# Antibody substitutions against MxaD

The target is the MxaD protein from Pseudomonadota: MRALALAAAVVAMASGAATAHGPTRQKLVESVEIDKPVEKVWAVIGNFDALSKWHPVIASSVADKGNDIGSTRHLVLKAPGDPSFDEVLDKYDAGAHSYKYEIPKVDPKVLPVNNYTSTLSVSDNGKGGSTVEWKGAFYRGYMLNDPPEDLNDENSVKAVRGVYRAGLDNLKKVVETAP

The starting antibody Fv, numbered sequentially along each chain, is: VH: EVQLVQSGPELKKPGASVKVSCKASGYTNTDVLLNWVRQAPGQGLEWMGWIDAKTGKTTYADDFKGRFVFSLDTSVSTAYLQISSLKAEDTAVYYCERSPSDPNWGQGTLVTVSS VL: DIQVTQSPSSLSASVGDRVTITCITSTDIKKFLNWYQQKPGKVPKLLISGALFRHPGVPSRFSGSGSGTDFTLTISSLQPEDVATYYCLQDDSWGETFGQGTKVEIK

Co-folded model of the target and the binder:
Amino acid sequence: MRALALAAAVVAMASGAATAHGPTRQKLVESVEIDKPVEKVWAVIGNFDALSKWHPVIASSVADKGNDIGSTRHLVLKAPGDPSFDEVLDKYDAGAHSYKYEIPKVDPKVLPVNNYTSTLSVSDNGKGGSTVEWKGAFYRGYMLNDPPEDLNDENSVKAVRGVYRAGLDNLKKVVETAP
Amino acid sequence: EVQLVQSGPELKKPGASVKVSCKASGYTNTDVLLNWVRQAPGQGLEWMGWIDAKTGKTTYADDFKGRFVFSLDTSVSTAYLQISSLKAEDTAVYYCERSPSDPNWGQGTLVTVSS
Amino acid sequence: DIQVTQSPSSLSASVGDRVTITCITSTDIKKFLNWYQQKPGKVPKLLISGALFRHPGVPSRFSGSGSGTDFTLTISSLQPEDVATYYCLQDDSWGETFGQGTKVEIK
């Protein structure tokens, strides 16, 4: 089972000569415009345990301390073998409609990242709607100089982008079609 | 194998504006952040901020909010740094750098501001 | 912005000496710290990423250590070609911060 099973999306072509290098910090920002007020969007995404209610590849999301700092959400994925991992809430600001979390450890075959941190937020887009922004910062799934292709920088970014796009695109649909 | 080629040196007077370019050549991928870094003569490196090569969204370091504007022309794979209302203390080498790529720094652009 | 304090600002040592450069950050940045070497007139060169991981071609006398807020670059046996200014860079999330730099010279 490849880690890219989480990303419904893009098969990237392996580029050029494999050049050995140390891991570099990958940074990724994805967003979506939603034609609903910030409060409507935050009602869907704002609880740390809510991920499975809007993210199409998350089978379940259970947090042990709600939105308190240090809360751990256990994610089970919709993939063969029911792969899972934990995420820990680092910062929560309901007034700013934002939270930050990290993955302390994950099997790189499930998600090819190390030292992953992320922020999910929603803001007023000035047009009566909202911008939802999902930011990630991480190292590739293999930290030594000569990574296997599926654990290299490029495929690490593609895997995380696939997760972010699948979630954000479905969130737009869910929020905009709710009564 | 991406190379970053920056525009040539600039000599400007205080109060003028300057626009430094940073062109990506070779294999181009827009799924990266492009950083701008300043180094005044004899001084250390300062991170100025980044622009998302895919979306054009920007983040500025606190000391660079205002007169410094990053922009992007994706049709020619070129990023720009514009500095308005130039001051003598803006005299520096300005680098672009493709994070998170393997050491992918532009060669630097010297901007000199003197009366 | 995350503050980074690098020390010393300069040092002078003999060939063969062990050299240590430190960076302290204002907040926990885990291992999201890089070390760069800049020789006069050159662009900066990445030595170490992720606090610990040498970039290919970097001599084994260079090593990084630390996590959280305290980070160290060590040159186990200083060589003449190591004369340069060294910078740490914190790269936690949505911003970067260079340390002030450490100029290393041979006595």

Nothing here is measured: the structures are computed, and each effect on binding is inferred from the modelled interface.

## What does heavy-chain Trp50→Gly + Pro100→Trp + light-chain Trp94→Ser do?

It is predicted to destabilize the complex severely, so the starting design remains the baseline. Originally, heavy-chain Pro100 in CDR-H3 rests against target Thr24, Arg25 and Gln26, while light-chain Trp94 in CDR-L3 covers target Lys135 and Gly136. Heavy-chain Trp50 in CDR-H2 has no consistent contact. The variant cannot be placed reliably on MxaD. Removing two large rings while forcing another into a proline's space may disrupt the binding surface, but no single substitution can be blamed.

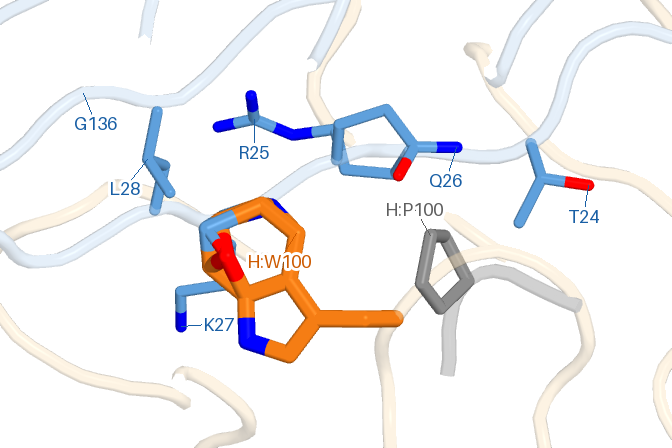
Heavy-chain Pro100→Trp is shown with target Thr24, Arg25 and Gln26, with the old side chain gray, the new one orange and target residues blue. These views use one predicted model apiece and draw its polar contacts as dashes; the description keeps to bonds found in a majority of the models.

## How does light-chain Lys30→Ile + Pro56→Ile fare?

The pair is expected to hurt badly and is discarded. In the baseline, light-chain Lys30 in CDR-L1 forms a salt bridge with target Glu102, and Pro56 in CDR-L2 lies against target Ala20, His21 and Asn145. Isoleucine offers neither lysine's charge nor proline's backbone rigidity. Either loss could matter, though the modelled placement is too uncertain to tell.

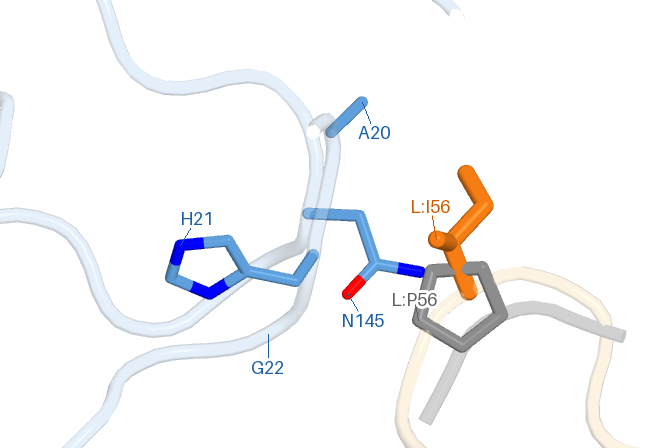
Light-chain Pro56→Ile is shown with target Ala20, His21, Gly22 and Asn145.

## What follows from heavy-chain Leu33→Tyr + Ser99→Leu + Ser101→Asn?

A large stabilization is predicted, and this design becomes the baseline. In CDR-H1, Tyr33 lies against target Lys27, as leucine did. In CDR-H3, both serines only grazed the target, whereas Leu99 now packs against target Thr24 and Asn101 hydrogen-bonds to target Gln26. Light-chain His55 also trades its contact with target His21 for Gly22 and the Pro23 backbone. The longer side chains probably fill space the serines left empty, although the gain belongs to all three substitutions together.

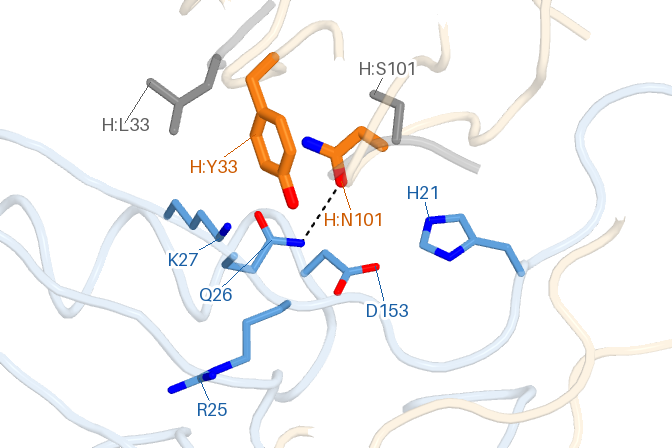
Heavy-chain Leu33→Tyr + Ser101→Asn is shown with target Arg25, Gln26 and Lys27.

## What happens with heavy-chain Pro100→Leu + light-chain Arg54→Leu + Trp94→Phe?

This round is predicted to destabilize the complex, and the baseline stands. Heavy-chain Leu100 leaves proline's site at target Thr24 to Gln26 for the helical residues Asp153 and Glu154. Light-chain Phe94 keeps the contacts with target Lys27, Val29 and Lys135, adding Leu28 and Gly136. Light-chain position 54 in CDR-L2 only brushes target Asn145, before and after.

The antibody also shifts. Heavy-chain Asp52 gains a salt bridge with target Arg161 but approaches the like-charged Glu30, and the light chain loses contacts with target Thr117, Tyr139 and Leu144. Those costs may outweigh the gains.

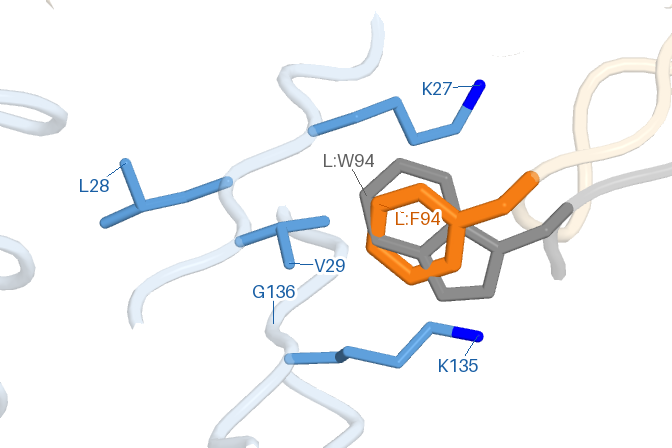
Light-chain Trp94→Phe is shown with target Lys27, Leu28, Val29, Lys135 and Gly136.

## Does heavy-chain Lys57→Arg + light-chain Trp94→Tyr change the picture?

It is expected to hurt, so neither substitution is kept. Heavy-chain Arg57 in CDR-H2 preserves the salt bridge with target Glu133 and also touches Val29. Light-chain Tyr94 retains tryptophan's packing and adds hydrogen bonds to the backbone of target Leu28 and Gly136. These contacts do not explain the setback. Tryptophan's broader ring may fit better, but it has never been replaced on its own.

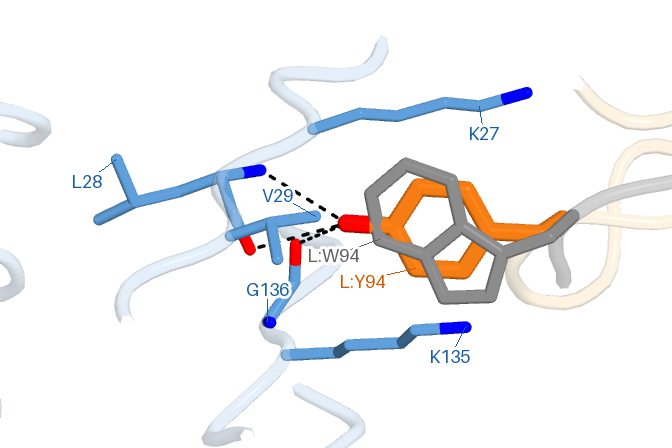
Light-chain Trp94→Tyr is shown with target Lys27, Leu28, Val29, Lys135 and Gly136.

## What is the effect of light-chain Phe32→His + Ser93→Tyr?

The pair is predicted to stabilize the complex and is carried forward as the baseline. Light-chain Ser93 in CDR-L3 made hydrogen bonds to target Lys27 and Lys100. Tyrosine keeps the Lys27 bond through its backbone and spreads across target Lys100, Thr117, Ser118, Lys135 and Ala137, hydrogen-bonding to Thr119 and the Lys135 backbone. A flat ring plausibly suits this strand surface, where short side chains and lysine stems provide a bed.

In CDR-L1, light-chain His32 gives up target Thr117, stays against Arg25 and Tyr139, and adds a hydrogen bond to Asn115 that phenylalanine's ring cannot make.

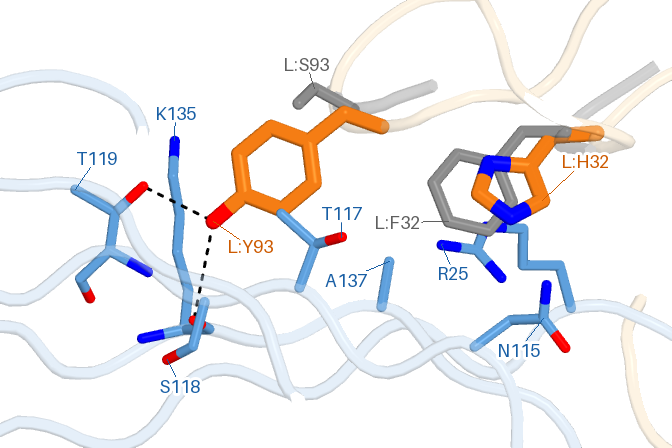
Light-chain Ser93→Tyr + Phe32→His is shown with target Arg25, Asn115, Thr117, Thr119 and Lys135.

## How does the complex respond to light-chain Lys30→His + Ser49→Lys + Phe53→His?

The prediction is a severe destabilization, leaving the baseline in place. No dependable binding position emerges. Histidine is shorter than light-chain Lys30 and mostly uncharged, so the salt bridge with target Glu102 is probably lost. Framework Ser49 hydrogen-bonds to the backbone of target Pro23, where lysine may be too long. Phe53 in CDR-L2 covers target Pro23, Met143 and Leu144, a nonpolar patch likely to suit histidine less well. Each is a possible cause.

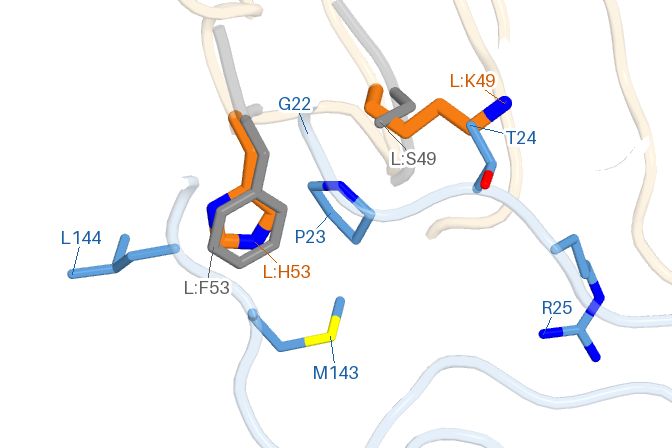
Light-chain Ser49→Lys + Phe53→His is laid onto the earlier design's pose beside target Pro23, Met143 and Leu144.

## What comes of heavy-chain Pro100→Ser + light-chain Phe53→Tyr + Tyr93→Ser?

This combination is expected to hurt greatly and is dropped. Light-chain Ser93 retains only its backbone bond to target Lys27, leaving the strand surface uncovered. Heavy-chain Ser100 makes backbone hydrogen bonds to target Thr24 and Gln26 but lacks proline's packing, and the antibody shifts. Light-chain Tyr53 touches the same residues as phenylalanine, so the lost packing at the two serines is the likelier explanation.

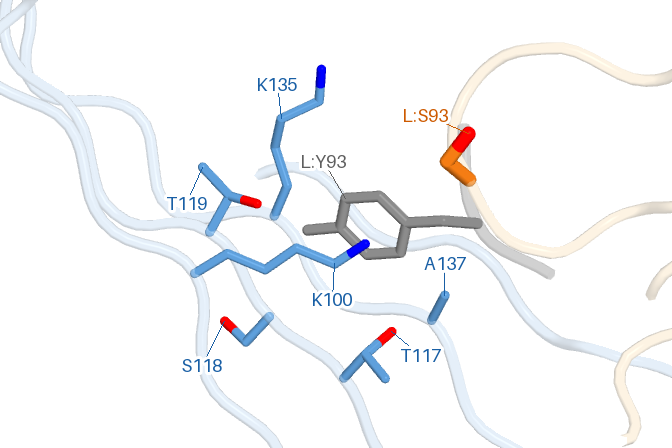
Light-chain Tyr93→Ser is shown with target Lys100, Thr117, Ser118, Thr119, Lys135 and Ala137.

## Where does light-chain Asp91→Ser + Tyr93→Leu lead?

It leads to a large predicted destabilization, and the baseline holds. Light-chain Leu93 reaches target Thr117, Ser118, Gly136 and Ala137, but loses Lys100, Thr119, Lys135 and the backbone bond to Lys27. Nearby in CDR-L3, Ser91 keeps its backbone bond to target Arg25 while giving up aspartate's packing and complementary charge. A branched side chain may be a poor replacement for the ring, though losing the acid could also be responsible.

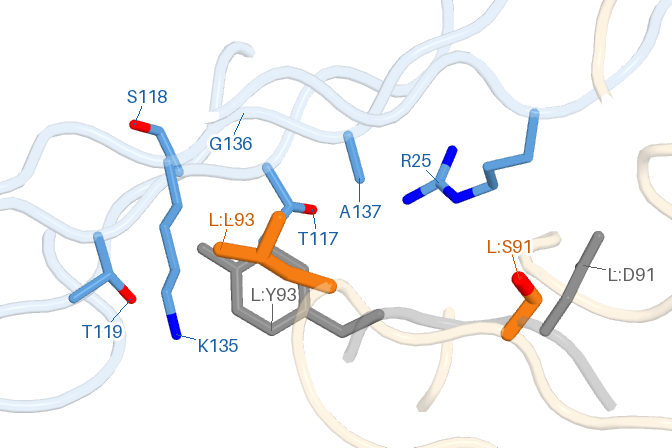
Light-chain Tyr93→Leu + Asp91→Ser is shown with target Arg25, Thr117, Thr119, Lys135 and Ala137.

## What about light-chain Phe53→Tyr + Arg54→Thr + Tyr93→Phe?

Predicted stability is about the same, so the baseline is retained. Light-chain Phe93 covers the same strand surface without tyrosine's hydrogen bonds to target Thr119 and Lys135, suggesting that the ring matters more than the hydroxyl. Light-chain Tyr53 still covers the nonpolar patch. Thr54 keeps the bond to target Asn145, which comes from the antibody's backbone and needs no particular side chain.

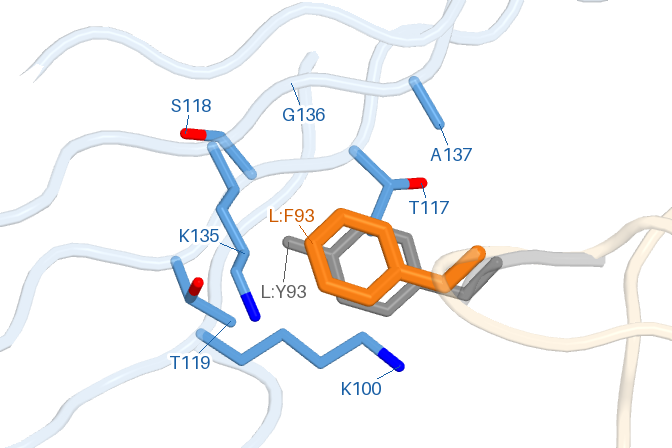
Light-chain Tyr93→Phe is shown with target Lys100, Thr117, Thr119, Lys135 and Ala137.

## How does heavy-chain Lys54→Tyr + Lys57→Ile + Pro100→Leu perform?

It is expected to help, and it becomes the baseline. In CDR-H2, Lys54 placed a positive charge beside target Arg161, and tyrosine keeps that contact without the repulsion. Ile57 gives up the salt bridge with target Glu133 but remains against the nonpolar Val29, which heavy-chain Asp52 now also touches and hydrogen-bonds to. Heavy-chain Leu100 exchanges target Thr24 to Gln26 for Asp153.

Pro100→Leu was also part of an unfavorable round, so the CDR-H2 substitutions may drive this gain, or leucine's value may depend on its neighbors.

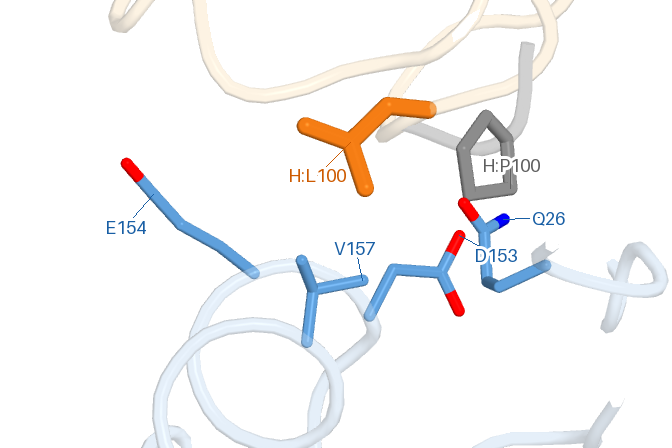
Heavy-chain Pro100→Leu is shown with the old binder laid onto the new pose, beside target Gln26, Asp153, Glu154 and Val157.

## What does heavy-chain Asp31→Phe + light-chain Arg54→Tyr + Tyr93→Phe bring?

It is predicted to leave stability essentially unchanged and is not adopted. Heavy-chain Asp31 in CDR-H1 only skims the target helix, and phenylalanine there rests on target Val157 with no evident benefit. Light-chain Tyr54 preserves the backbone bond to target Asn145. Light-chain Phe93 again covers the strands without hydrogen-bonding to target Thr119, further suggesting that the hydroxyl is dispensable.

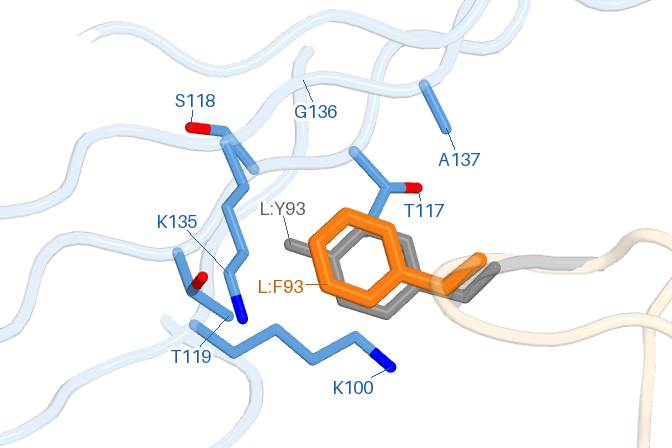
Light-chain Tyr93→Phe is shown with target Lys100, Thr117, Ser118, Thr119, Lys135, Gly136 and Ala137.

## Does heavy-chain Asn29→Ser + Asp31→Thr + Tyr33→Gln make a difference?

No appreciable change is expected, and the baseline stays. Within CDR-H1, Ser29 loses a marginal contact with target Glu154, while Thr31 remains at the fringe of the helix. Tyr33 lay against target Gln26 and Lys27 and hydrogen-bonded to the Arg25 backbone. Glutamine loses Gln26 but stays against Lys27 and bonds to its backbone instead. The site therefore seems to accept a polar side chain without a ring.

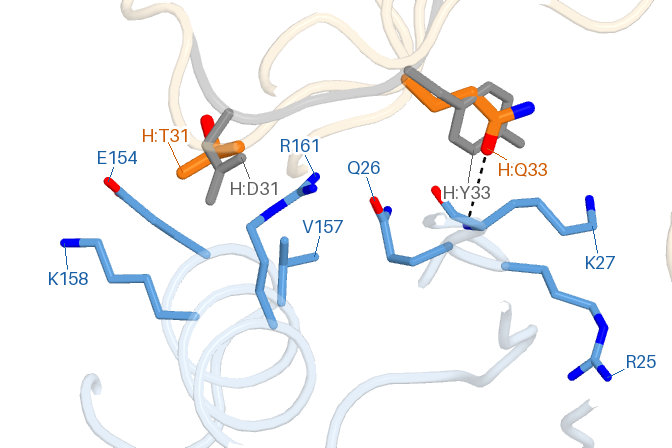
Heavy-chain Tyr33→Gln + Asp31→Thr is shown with target Arg25, Gln26, Lys27, Glu154, Val157 and Arg161.

## What results from heavy-chain Tyr33→His + light-chain Tyr93→Phe + Glu96→Arg?

The complex is predicted to be about as stable as the baseline, which is kept. Heavy-chain His33 touches target Gln26 and hydrogen-bonds to the Lys27 backbone, and light-chain Phe93 preserves the ring packing. Light-chain Arg96 in CDR-L3 loses glutamate's salt bridge and hardly reaches target Lys27. That even a charge reversal is tolerated suggests the bridge contributes little, unless other changes compensate.

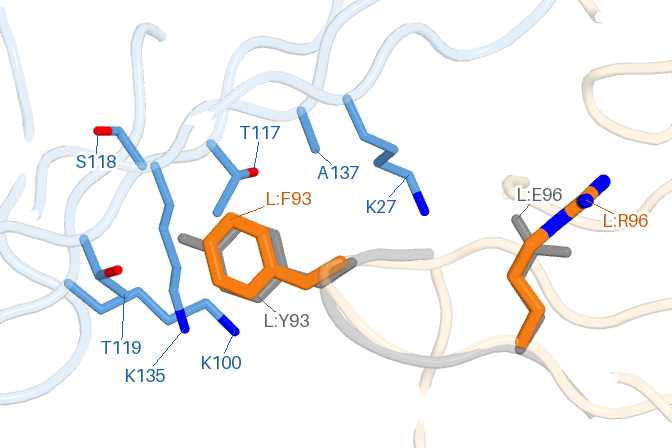
Light-chain Tyr93→Phe + Glu96→Arg is shown with target Lys27, Lys100, Thr117, Thr119 and Lys135.

## How does heavy-chain Ile57→Leu + light-chain Phe53→Glu + His55→Arg turn out?

It is expected to hurt and is set aside. Heavy-chain Leu57 still meets target Val29, and light-chain Arg55 in CDR-L2 adds hydrogen bonds to the backbone of target Gly22 and Pro23. Light-chain Glu53, however, loses phenylalanine's hold on target Pro23 and Met143, and light-chain His32 loses its bond to target Asn115 and its contact with Tyr139. Putting a charge opposite the nonpolar patch is the most plausible cause, though it is not isolated.

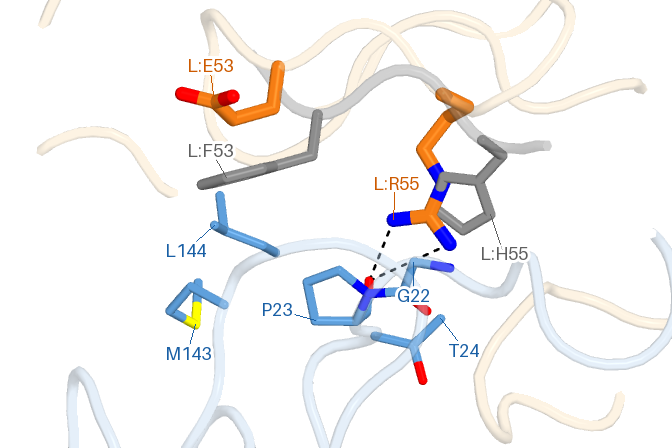
Light-chain His55→Arg + Phe53→Glu is shown with target Gly22, Pro23, Thr24, Met143 and Leu144.

## Which design comes out on top?

The best is the baseline established by heavy-chain Lys54→Tyr + Lys57→Ile + Pro100→Leu. It also carries heavy-chain Leu33→Tyr + Ser99→Leu + Ser101→Asn and light-chain Phe32→His + Ser93→Tyr. Its complex is confidently modelled and predicted to be far more stable than the starting one.

Its sequence is: VH: EVQLVQSGPELKKPGASVKVSCKASGYTNTDVYLNWVRQAPGQGLEWMGWIDAYTGITTYADDFKGRFVFSLDTSVSTAYLQISSLKAEDTAVYYCERLLNDPNWGQGTLVTVSS VL: DIQVTQSPSSLSASVGDRVTITCITSTDIKKHLNWYQQKPGKVPKLLISGALFRHPGVPSRFSGSGSGTDFTLTISSLQPEDVATYYCLQDDYWGETFGQGTKVEIK

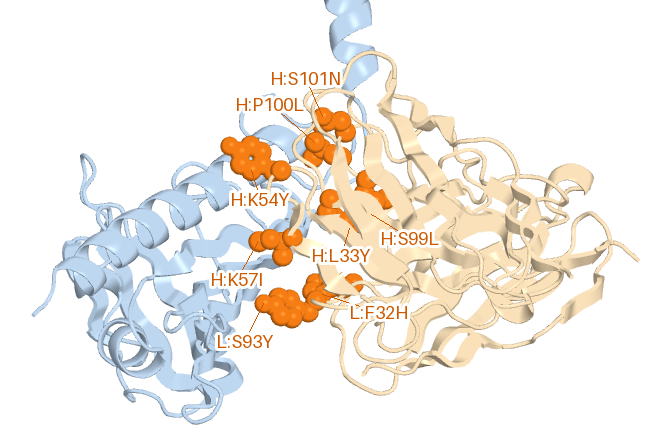
The whole final complex is shown with the target pale blue, the antibody pale orange and side chains that differ from the start as orange spheres.

## What does MxaD want from a binder?

The predictions favor broad coverage of target Ala20 to Glu30 and the neighboring strands. The clearest preference is for an aromatic ring, tyrosine or phenylalanine, at light-chain 93, over target Lys100, Thr117 and Ala137. Light-chain 53 appears to want the same against target Pro23 and Met143, while histidine at light-chain 32 offers both packing and a hydrogen bond to target Asn115.

On the heavy chain, the favored designs have leucine at 99 and asparagine at 101 along the target's His21 to Gln26 stretch, a hydrogen-bonding side chain at 33, a nonpolar one at 57 against target Val29, and an uncharged ring at 54 beside target Arg161. Leucine at heavy-chain 100 has mixed support. Heavy-chain 29 and 31 and light-chain 54 and 96 appear tolerant.

The predictions argue against serine or leucine at light-chain 93 and histidine or glutamate at light-chain 53. They also favor keeping light-chain Lys30, Ser49, Pro56, Asp91 and Trp94, whose replacements appear only in unfavorable rounds. Because substitutions always come in groups, these preferences are inferences, and extra hydrogen bonds alone are no guarantee of a better predicted complex.